Nanobody substitutions against a MerR family transcriptional regulator

The target is a MerR family transcriptional regulator from Propionibacteriaceae, possibly a single domain of the full protein.

Target sequence: MASTLGIDMGDKVKADVSNATATMTIGRLAEATGASARSLRHYEANGLISAERDSSDYRRYRTGTIERVQRIRRLLGAGFNLAEVAILLPCMDEDPERIDICPQVAGVVHEKLDALLSQSRELAQQRDQIRALIA

The site takes in a helix end and loop from A45 to S50, the nearby R68, a largely helical stretch from N81 to P90, and a segment from Q104 to D114. It mixes nonpolar side chains, such as I87 and V108, with polar and acidic ones, such as N46, E84 and E111.

The binder is a 118-residue nanobody, numbered sequentially along its chain and not by an antibody scheme.

Starting sequence: EVQLVESGGGLVQPGGSLRLSCAASDYISNFVLMGWYRQAPGKGREFVAAITINGDTAYADSVKGRFTISRDNSKNTVYLQMNSLRAEDTAVYYCAARRGVNSAYYYWGQGTQVTVSS

This is the structural model for those sequences.
Amino acid sequence: MASTLGIDMGDKVKADVSNATATMTIGRLAEATGASARSLRHYEANGLISAERDSSDYRRYRTGTIERVQRIRRLLGAGFNLAEVAILLPCMDEDPERIDICPQVAGVVHEKLDALLSQSRELAQQRDQIRALIA
Amino acid sequence: EVQLVESGGGLVQPGGSLRLSCAASDYISNFVLMGWYRQAPGKGREFVAAITINGDTAYADSVKGRFTISRDNSKNTVYLQMNSLRAEDTAVYYCAARRGVNSAYYYWGQGTQVTVSS
């Protein structure tokens, strides 16, 4: 397999035939990432991804954008809003497989985790109360 | 080179208010993200608030409901309105900006001191 265009991950960035300069339409990016075109335009509007414009003024995305969208979706799926995603993304550039973050933003992640754990405990209590009613 | 200059710090009593300003030497519409960080003596720099180019905001839990970040493109300035100040808010406050999605570089101001003391 020819090299993949990746985010600053050592030897993952490797040119195959035109891969580093290859671009795709918003529709192809949506297919590759599972994101809707509307979501992708929203990410672009918030400065999380960028598009180039072709000669007809249509959006074109470099193939490396796939991995960036996947990271954005992972963070959104964890419950962060777009502003929180924006402050966390640069920290993930150092280790994209971990959300082990810059010390100055570590609080944002810990606060989200604490909120989720509290919600989980509340849901478990509700579940147990219902189980007792129907036991 | 982009320069960020903070102002509006000072000494204030607990419960008081301050408004910090961050003026940029470039148009703030050229930054995808601007925000505020703070550093208390003997501690690391920590996130306070951020605002995206589209106006979405994020806050540290410790300041939610008390601090408000805003931007004014016509004055090329980002603000941090700080209400109900507490002793633990004492720190040097830094403005930070990120130009684009592909930039790994943050621009930082030199900081402004906020001291909350009786």
């Amino acid at each position: 397999m020819a090299s993949t265009l990746g985010i600053d991950m050592g030897d993952k960035v490797k040119a195959d035939v035109s891969n580093a300069t290859a671009t795709m339409t918003i529709g192809r990016l949506a297919e590759a990432t599972g994101a809707s075109a509307r979501s992708l335009r929203h990410y672009e509007a918030n400065g999380l991804i960028s598009a180039e414009r072709d000669s007809s003024d249509y959006r074109r995305y470099r193939t490396g954008t796939i991995e960036r969208v996947q990271r954005i979706r992972r963070l959104l799926g964890a419950g962060f809003n777009l502003a929180e995603v924006a402050i966390l993304l640069p920290c993930m550039d150092e280790d994209p497989e971990r959300i082990d973050i810059c010390p100055q933003v570590a609080g944002v992640v810990h606060e989200k985790l604490d909120a989720l754990l509290s919600q989980s405990r509340e849901l478990a209590q509700q579940r147990d109360q219902i189980r007792a009613l129907i036991a | 080179e982009v320069q960020l200059v903070e102002s509006g710090g000072g000494l204030v009593q607990p419960g008081g208010s301050l408004r910090l300003s961050c003026a940029a030497s470039d148009y703030i519409s050229n930054f995808v993200l601007m925000g505020w960080y703070r550093q208390a003596p003997g501690k690391g720099r920590e996130f306070v608030a951020a605002i995206t180019i589209n106006g979405d905001t994020a806050y540290a839990d410790s300041v939610k409901g008390r601090f408000t970040i805003s931007r004014d493109n016509s004055k090329n300035t980002v603000y941090l309105q700080m209400n109900s100040l507490r002793a633990e808010d004492t720190a040097v406050y830094y403005c930070a900006a990120r130009r684009g999605v592909n930039s790994a570089y943050y621009y930082w101001g030199q900081g402004t001191q906020v001291t909350v003391s009786s």

All structures and outcomes here are computed, so every statement about binding is a prediction, not a measurement. Each candidate makes one substitution in the parent, meaning the best design so far, and is compared with it.

1. V101S, in CDR3, is strongly disfavored by the calculation. The parent's valine lies against target G47, L48, I49 and S50, and its backbone hydrogen-bonds to target R68. With serine, no reliable binding arrangement emerges. The smaller, polar side chain probably cannot supply the nonpolar cover that valine gives this loop.

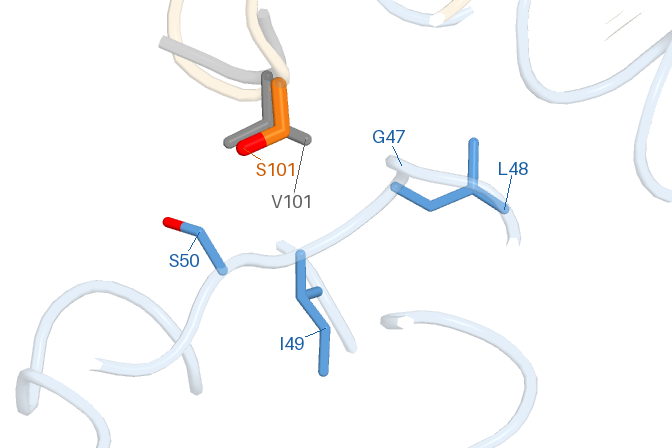
V101S laid onto the parent's pose beside target G47, L48, I49 and S50, with the old side chain gray, the new one orange and target residues blue. Here and below, any dashes link polar atoms that lie close in one sampled model; the text counts only contacts that most of the models share.

2. N102S, the next position in CDR3, leaves the calculation essentially unmoved. The asparagine only grazes target S50, and serine makes no lasting contact. Elsewhere, binder T57 gains a backbone hydrogen bond to target N81, binder R98 leaves the like charge of target R68, and binder Y106 loses target P90. Position 102 appears to contribute little in this parent, which is retained.

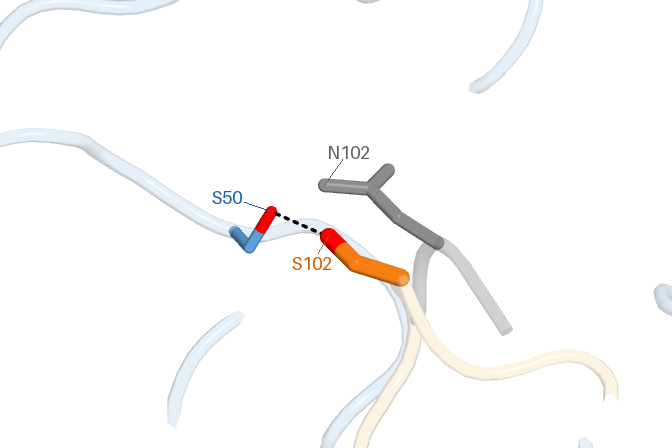
N102S near target S50.

3. The calculation disfavors T52V, in CDR2. Threonine hydrogen-bonds to target N46 and rests against A83, whereas valine keeps only A83. The shifts at binder T57, R98 and Y106 seen in candidate 2 recur, and binder V101 settles against target R68. Valine is about the size of threonine but has no hydroxyl, so the likely cost is giving up the link to N46 with nothing in its place.

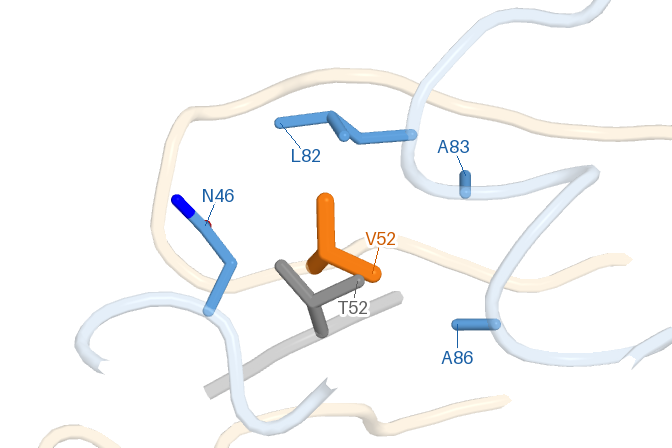
T52V among target N46, L82, A83 and A86.

4. N54T, also in CDR2, is heavily disfavored. Asparagine sits against target N46, but the threonine candidate cannot be placed on the target with any certainty. Threonine branches right beside the backbone, which may crowd N46 or distort the CDR2 turn, although there are no modeled contacts to confirm this.

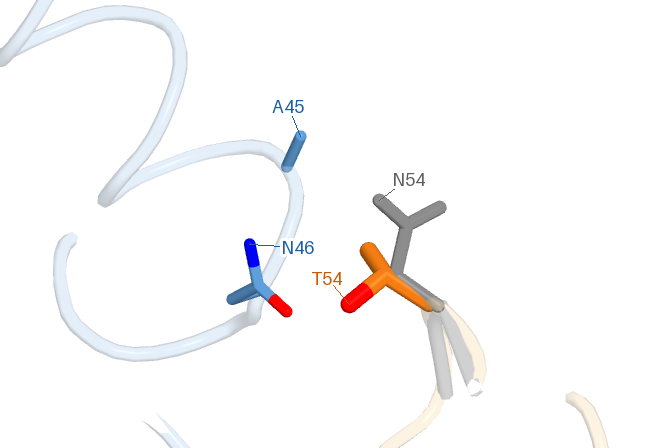
N54T laid onto the parent's pose next to target A45 and N46.

5. N54S is neither favored nor disfavored. Serine replaces asparagine's simple contact with hydrogen bonding to target N46, through both backbone and side chain. Binder T57 gains its bond to target N81, V101 trades its hydrogen bond to target R68 for close contact, R98 moves away from R68, and Y106 loses target P90. The position thus tolerates a small, unbranched polar residue, which supports branching as the trouble with threonine. The parent is unchanged.

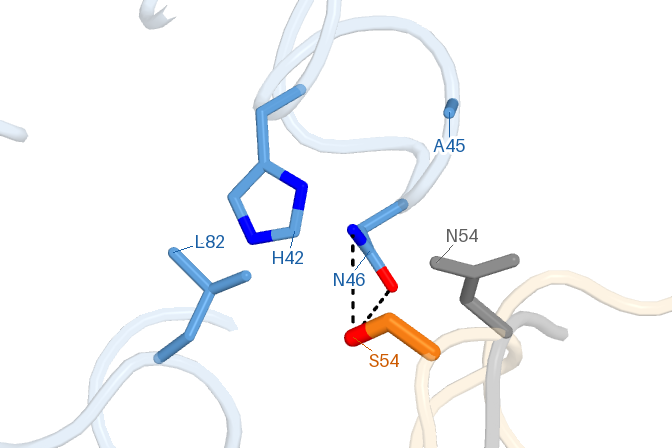
N54S with target H42, A45, N46 and L82.

6. The calculation strongly disfavors A58E, in CDR2. Alanine's methyl group fits against target A83 and E84, and glutamate leaves no dependable model of the complex. It adds both bulk and a negative charge beside the acidic E84, and either could be responsible.

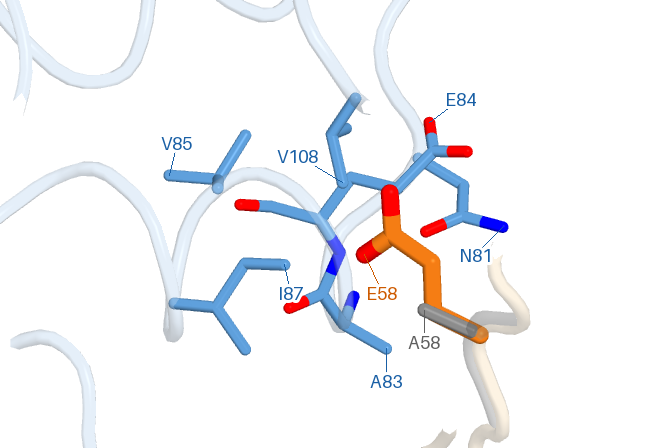
A58E laid onto the parent's pose among target N81, A83, E84, V85, I87 and V108.

7. A58L is also disfavored by a wide margin. Alanine's fit against target A83 and E84 again gives way to an uncertain docking arrangement. Since leucine is uncharged, size is the simplest explanation for both results: the binder seems to approach this helix too closely for a large side chain.

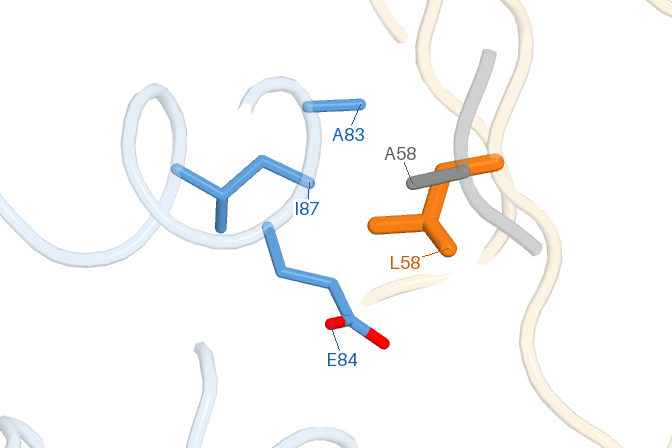
A58L beside target A83, E84 and I87.

8. L33F, in CDR1, is sharply disfavored. Leucine makes nonpolar contact with target A86 and I87, while the phenylalanine candidate finds no convincing position on the target. Both side chains are hydrophobic, so the problem is probably shape, with a broad, rigid ring failing to fit where leucine does.

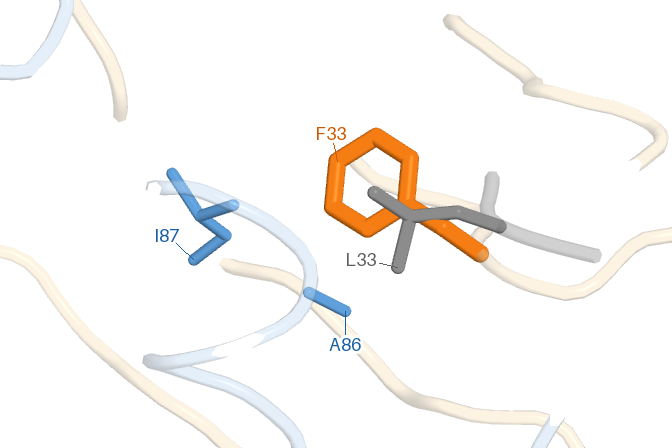
L33F against target A86 and I87.

9. Y106M, in CDR3, comes out about level with the parent. Tyrosine leans on target P90, and methionine has no consistent contact with the target. This suggests that the ring's contact with P90 is dispensable, but nothing is gained and tyrosine stays.

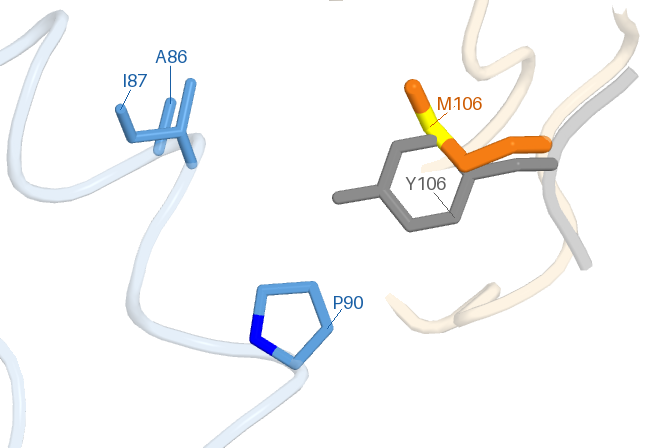
Y106M near target A86, I87 and P90.

10. Y106F is disfavored by the calculation. Phenylalanine also loses target P90, while binder F47 loses target V105 and binder R98 moves away from target R68. Losing P90 cannot be the whole reason, because methionine does so without penalty. The thinner contact at F47 may matter, but it is unclear how removing the tyrosine hydroxyl would cause it.

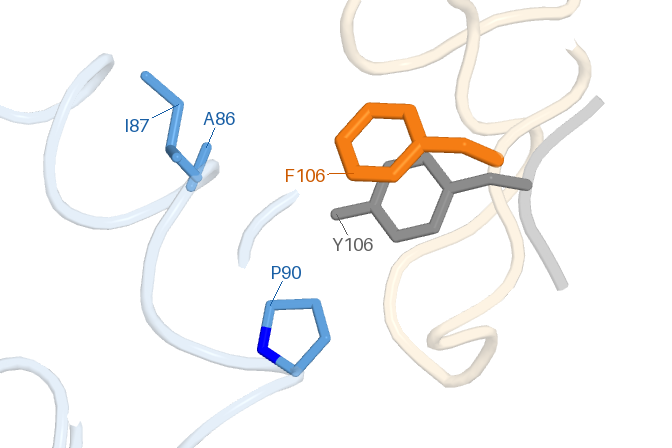
Y106F near target A86, I87 and P90.

11. The calculation favors T52L, in CDR2. Leucine gives up threonine's hydrogen bond to target N46, but lies against N46, keeps A83 and reaches L82. Binder N54 and T57 gain backbone hydrogen bonds to target N46 and N81, respectively. In exchange, binder R98 and Y106 lose target P90, and V101 loses its hydrogen bond to target R68. Read alongside valine, this suggests that the threonine hydroxyl is replaceable if the new side chain is long enough to span the gap between N46 and the L82 helix. This candidate becomes the parent.

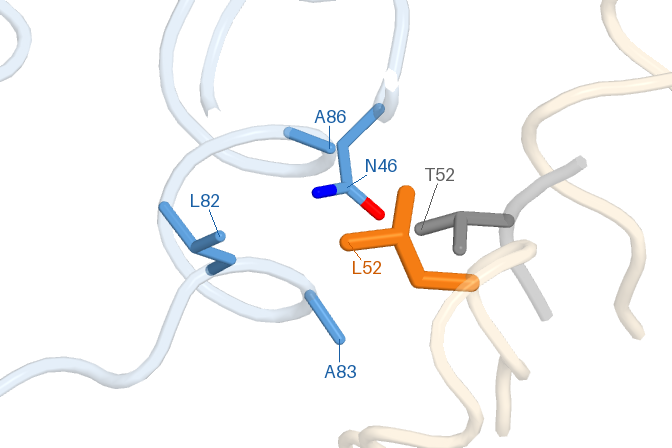
T52L among target N46, L82, A83 and A86.

12. N54S, now alongside L52, again makes no appreciable difference to the calculation. Asparagine already has a backbone hydrogen bond to target N46. Serine keeps it and swaps close contact for side-chain hydrogen bonding, and binder R98 regains target P90. An added bond at a polar surface may do little more than replace one to water. N54 stays.

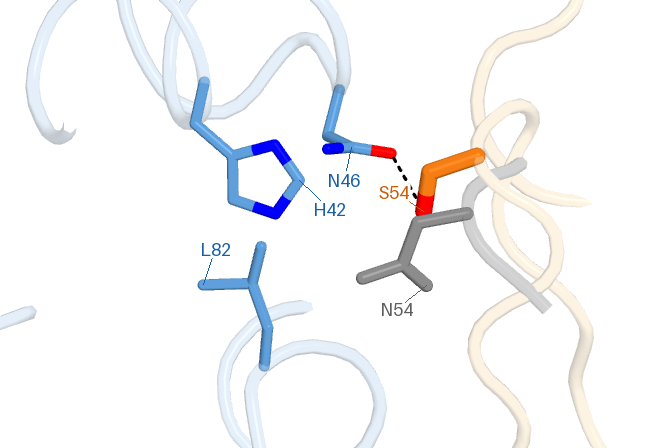
N54S in the L52 parent, with target H42, N46 and L82.

13. V32P, in CDR1, is favored. Valine touches target N46 and G47 in this parent, and proline touches the same residues, so the contacts do not explain the gain. Proline restricts the backbone and may hold CDR1 in a shape that suits the site. It is carried forward with L52.

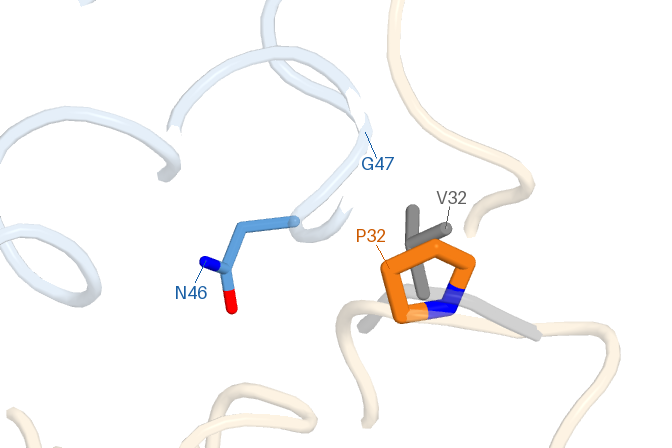
V32P against target N46 and G47.

14. A104D, in CDR3, is favored by the calculation. Alanine only brushes target E94, whereas aspartate rests against P90, and framework residue A60 of the binder gains contact with target G107. No salt bridge appears, so the benefit may come from better seating of the binder more than from the charge. The new parent carries P32, L52 and D104.

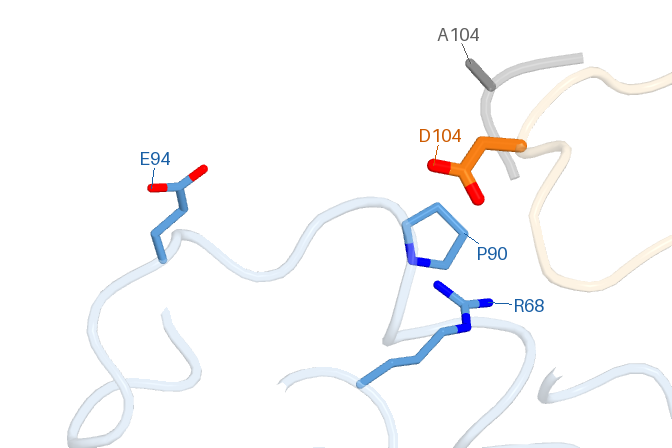
A104D with target R68, P90 and E94.

15. The calculation disfavors D56E, in CDR2. Aspartate nestles against target N81 and A83 and hydrogen-bonds to the backbone of L82. Glutamate bonds to the backbone of L82 and A83 but loses the close fit. Farther away, binder A50 loses target I87, binder A60 and D61 lose target G107, and D61 comes near the like charge of target E111. A short carboxylate suits the exposed backbone amides at the start of a helix, and the extra methylene plausibly nudges the binder out of position. D56 is kept.

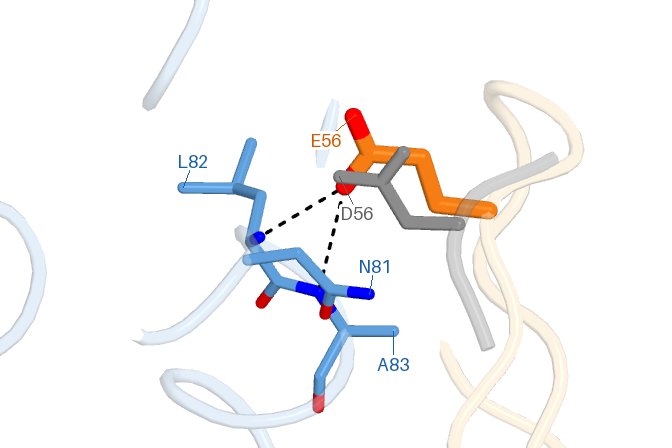
D56E beside target N81, L82 and A83.

The best design overall is candidate 14, which combines V32P, T52L and A104D. The calculation strongly favors it over the starting design and models its interface with confidence.

Final sequence: EVQLVESGGGLVQPGGSLRLSCAASDYISNFPLMGWYRQAPGKGREFVAAILINGDTAYADSVKGRFTISRDNSKNTVYLQMNSLRAEDTAVYYCAARRGVNSDYYYWGQGTQVTVSS

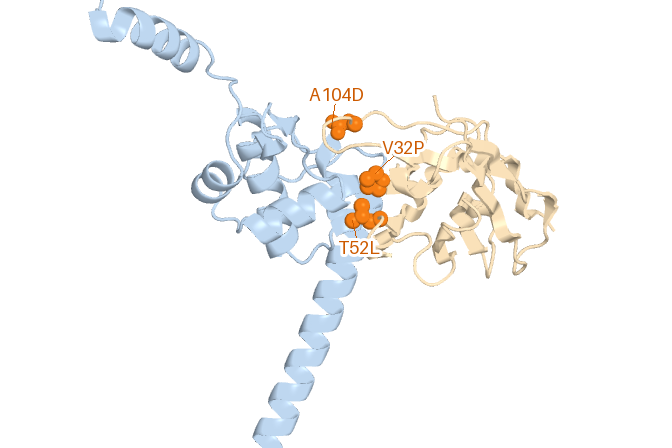
The final complex, with the target pale blue, the binder pale orange and the side chains that differ from the start as orange spheres.

For this target, the predictions favor a close fit along the N81 to I87 stretch and the N46 to S50 loop. On the binder, that means leucine at 33 against target A86 and I87, a small alanine at 58 against A83 and E84, and a nonpolar valine at 101 over the loop. Position 52 does best with leucine bridging target N46, L82 and A83, and position 56 with a short aspartate at the L82 backbone. Position 54 accepts asparagine or serine beside N46. Proline at 32 and aspartate at 104 add predicted gains, for less certain reasons. In the final model, binder F47 also covers target I87, V105 and V108, R98 bonds to the backbone of target A86, and K64 forms a salt bridge with target E111, though none of these is tested by substitution.

The predictions argue most strongly against bulk at 58, phenylalanine at 33, serine at 101 and threonine at 54. They also disfavor valine at 52, glutamate at 56 and phenylalanine at 106. Extra hydrogen bonds alone bring no predicted gain at 54 or 56, so side-chain length and shape appear to be the better guide.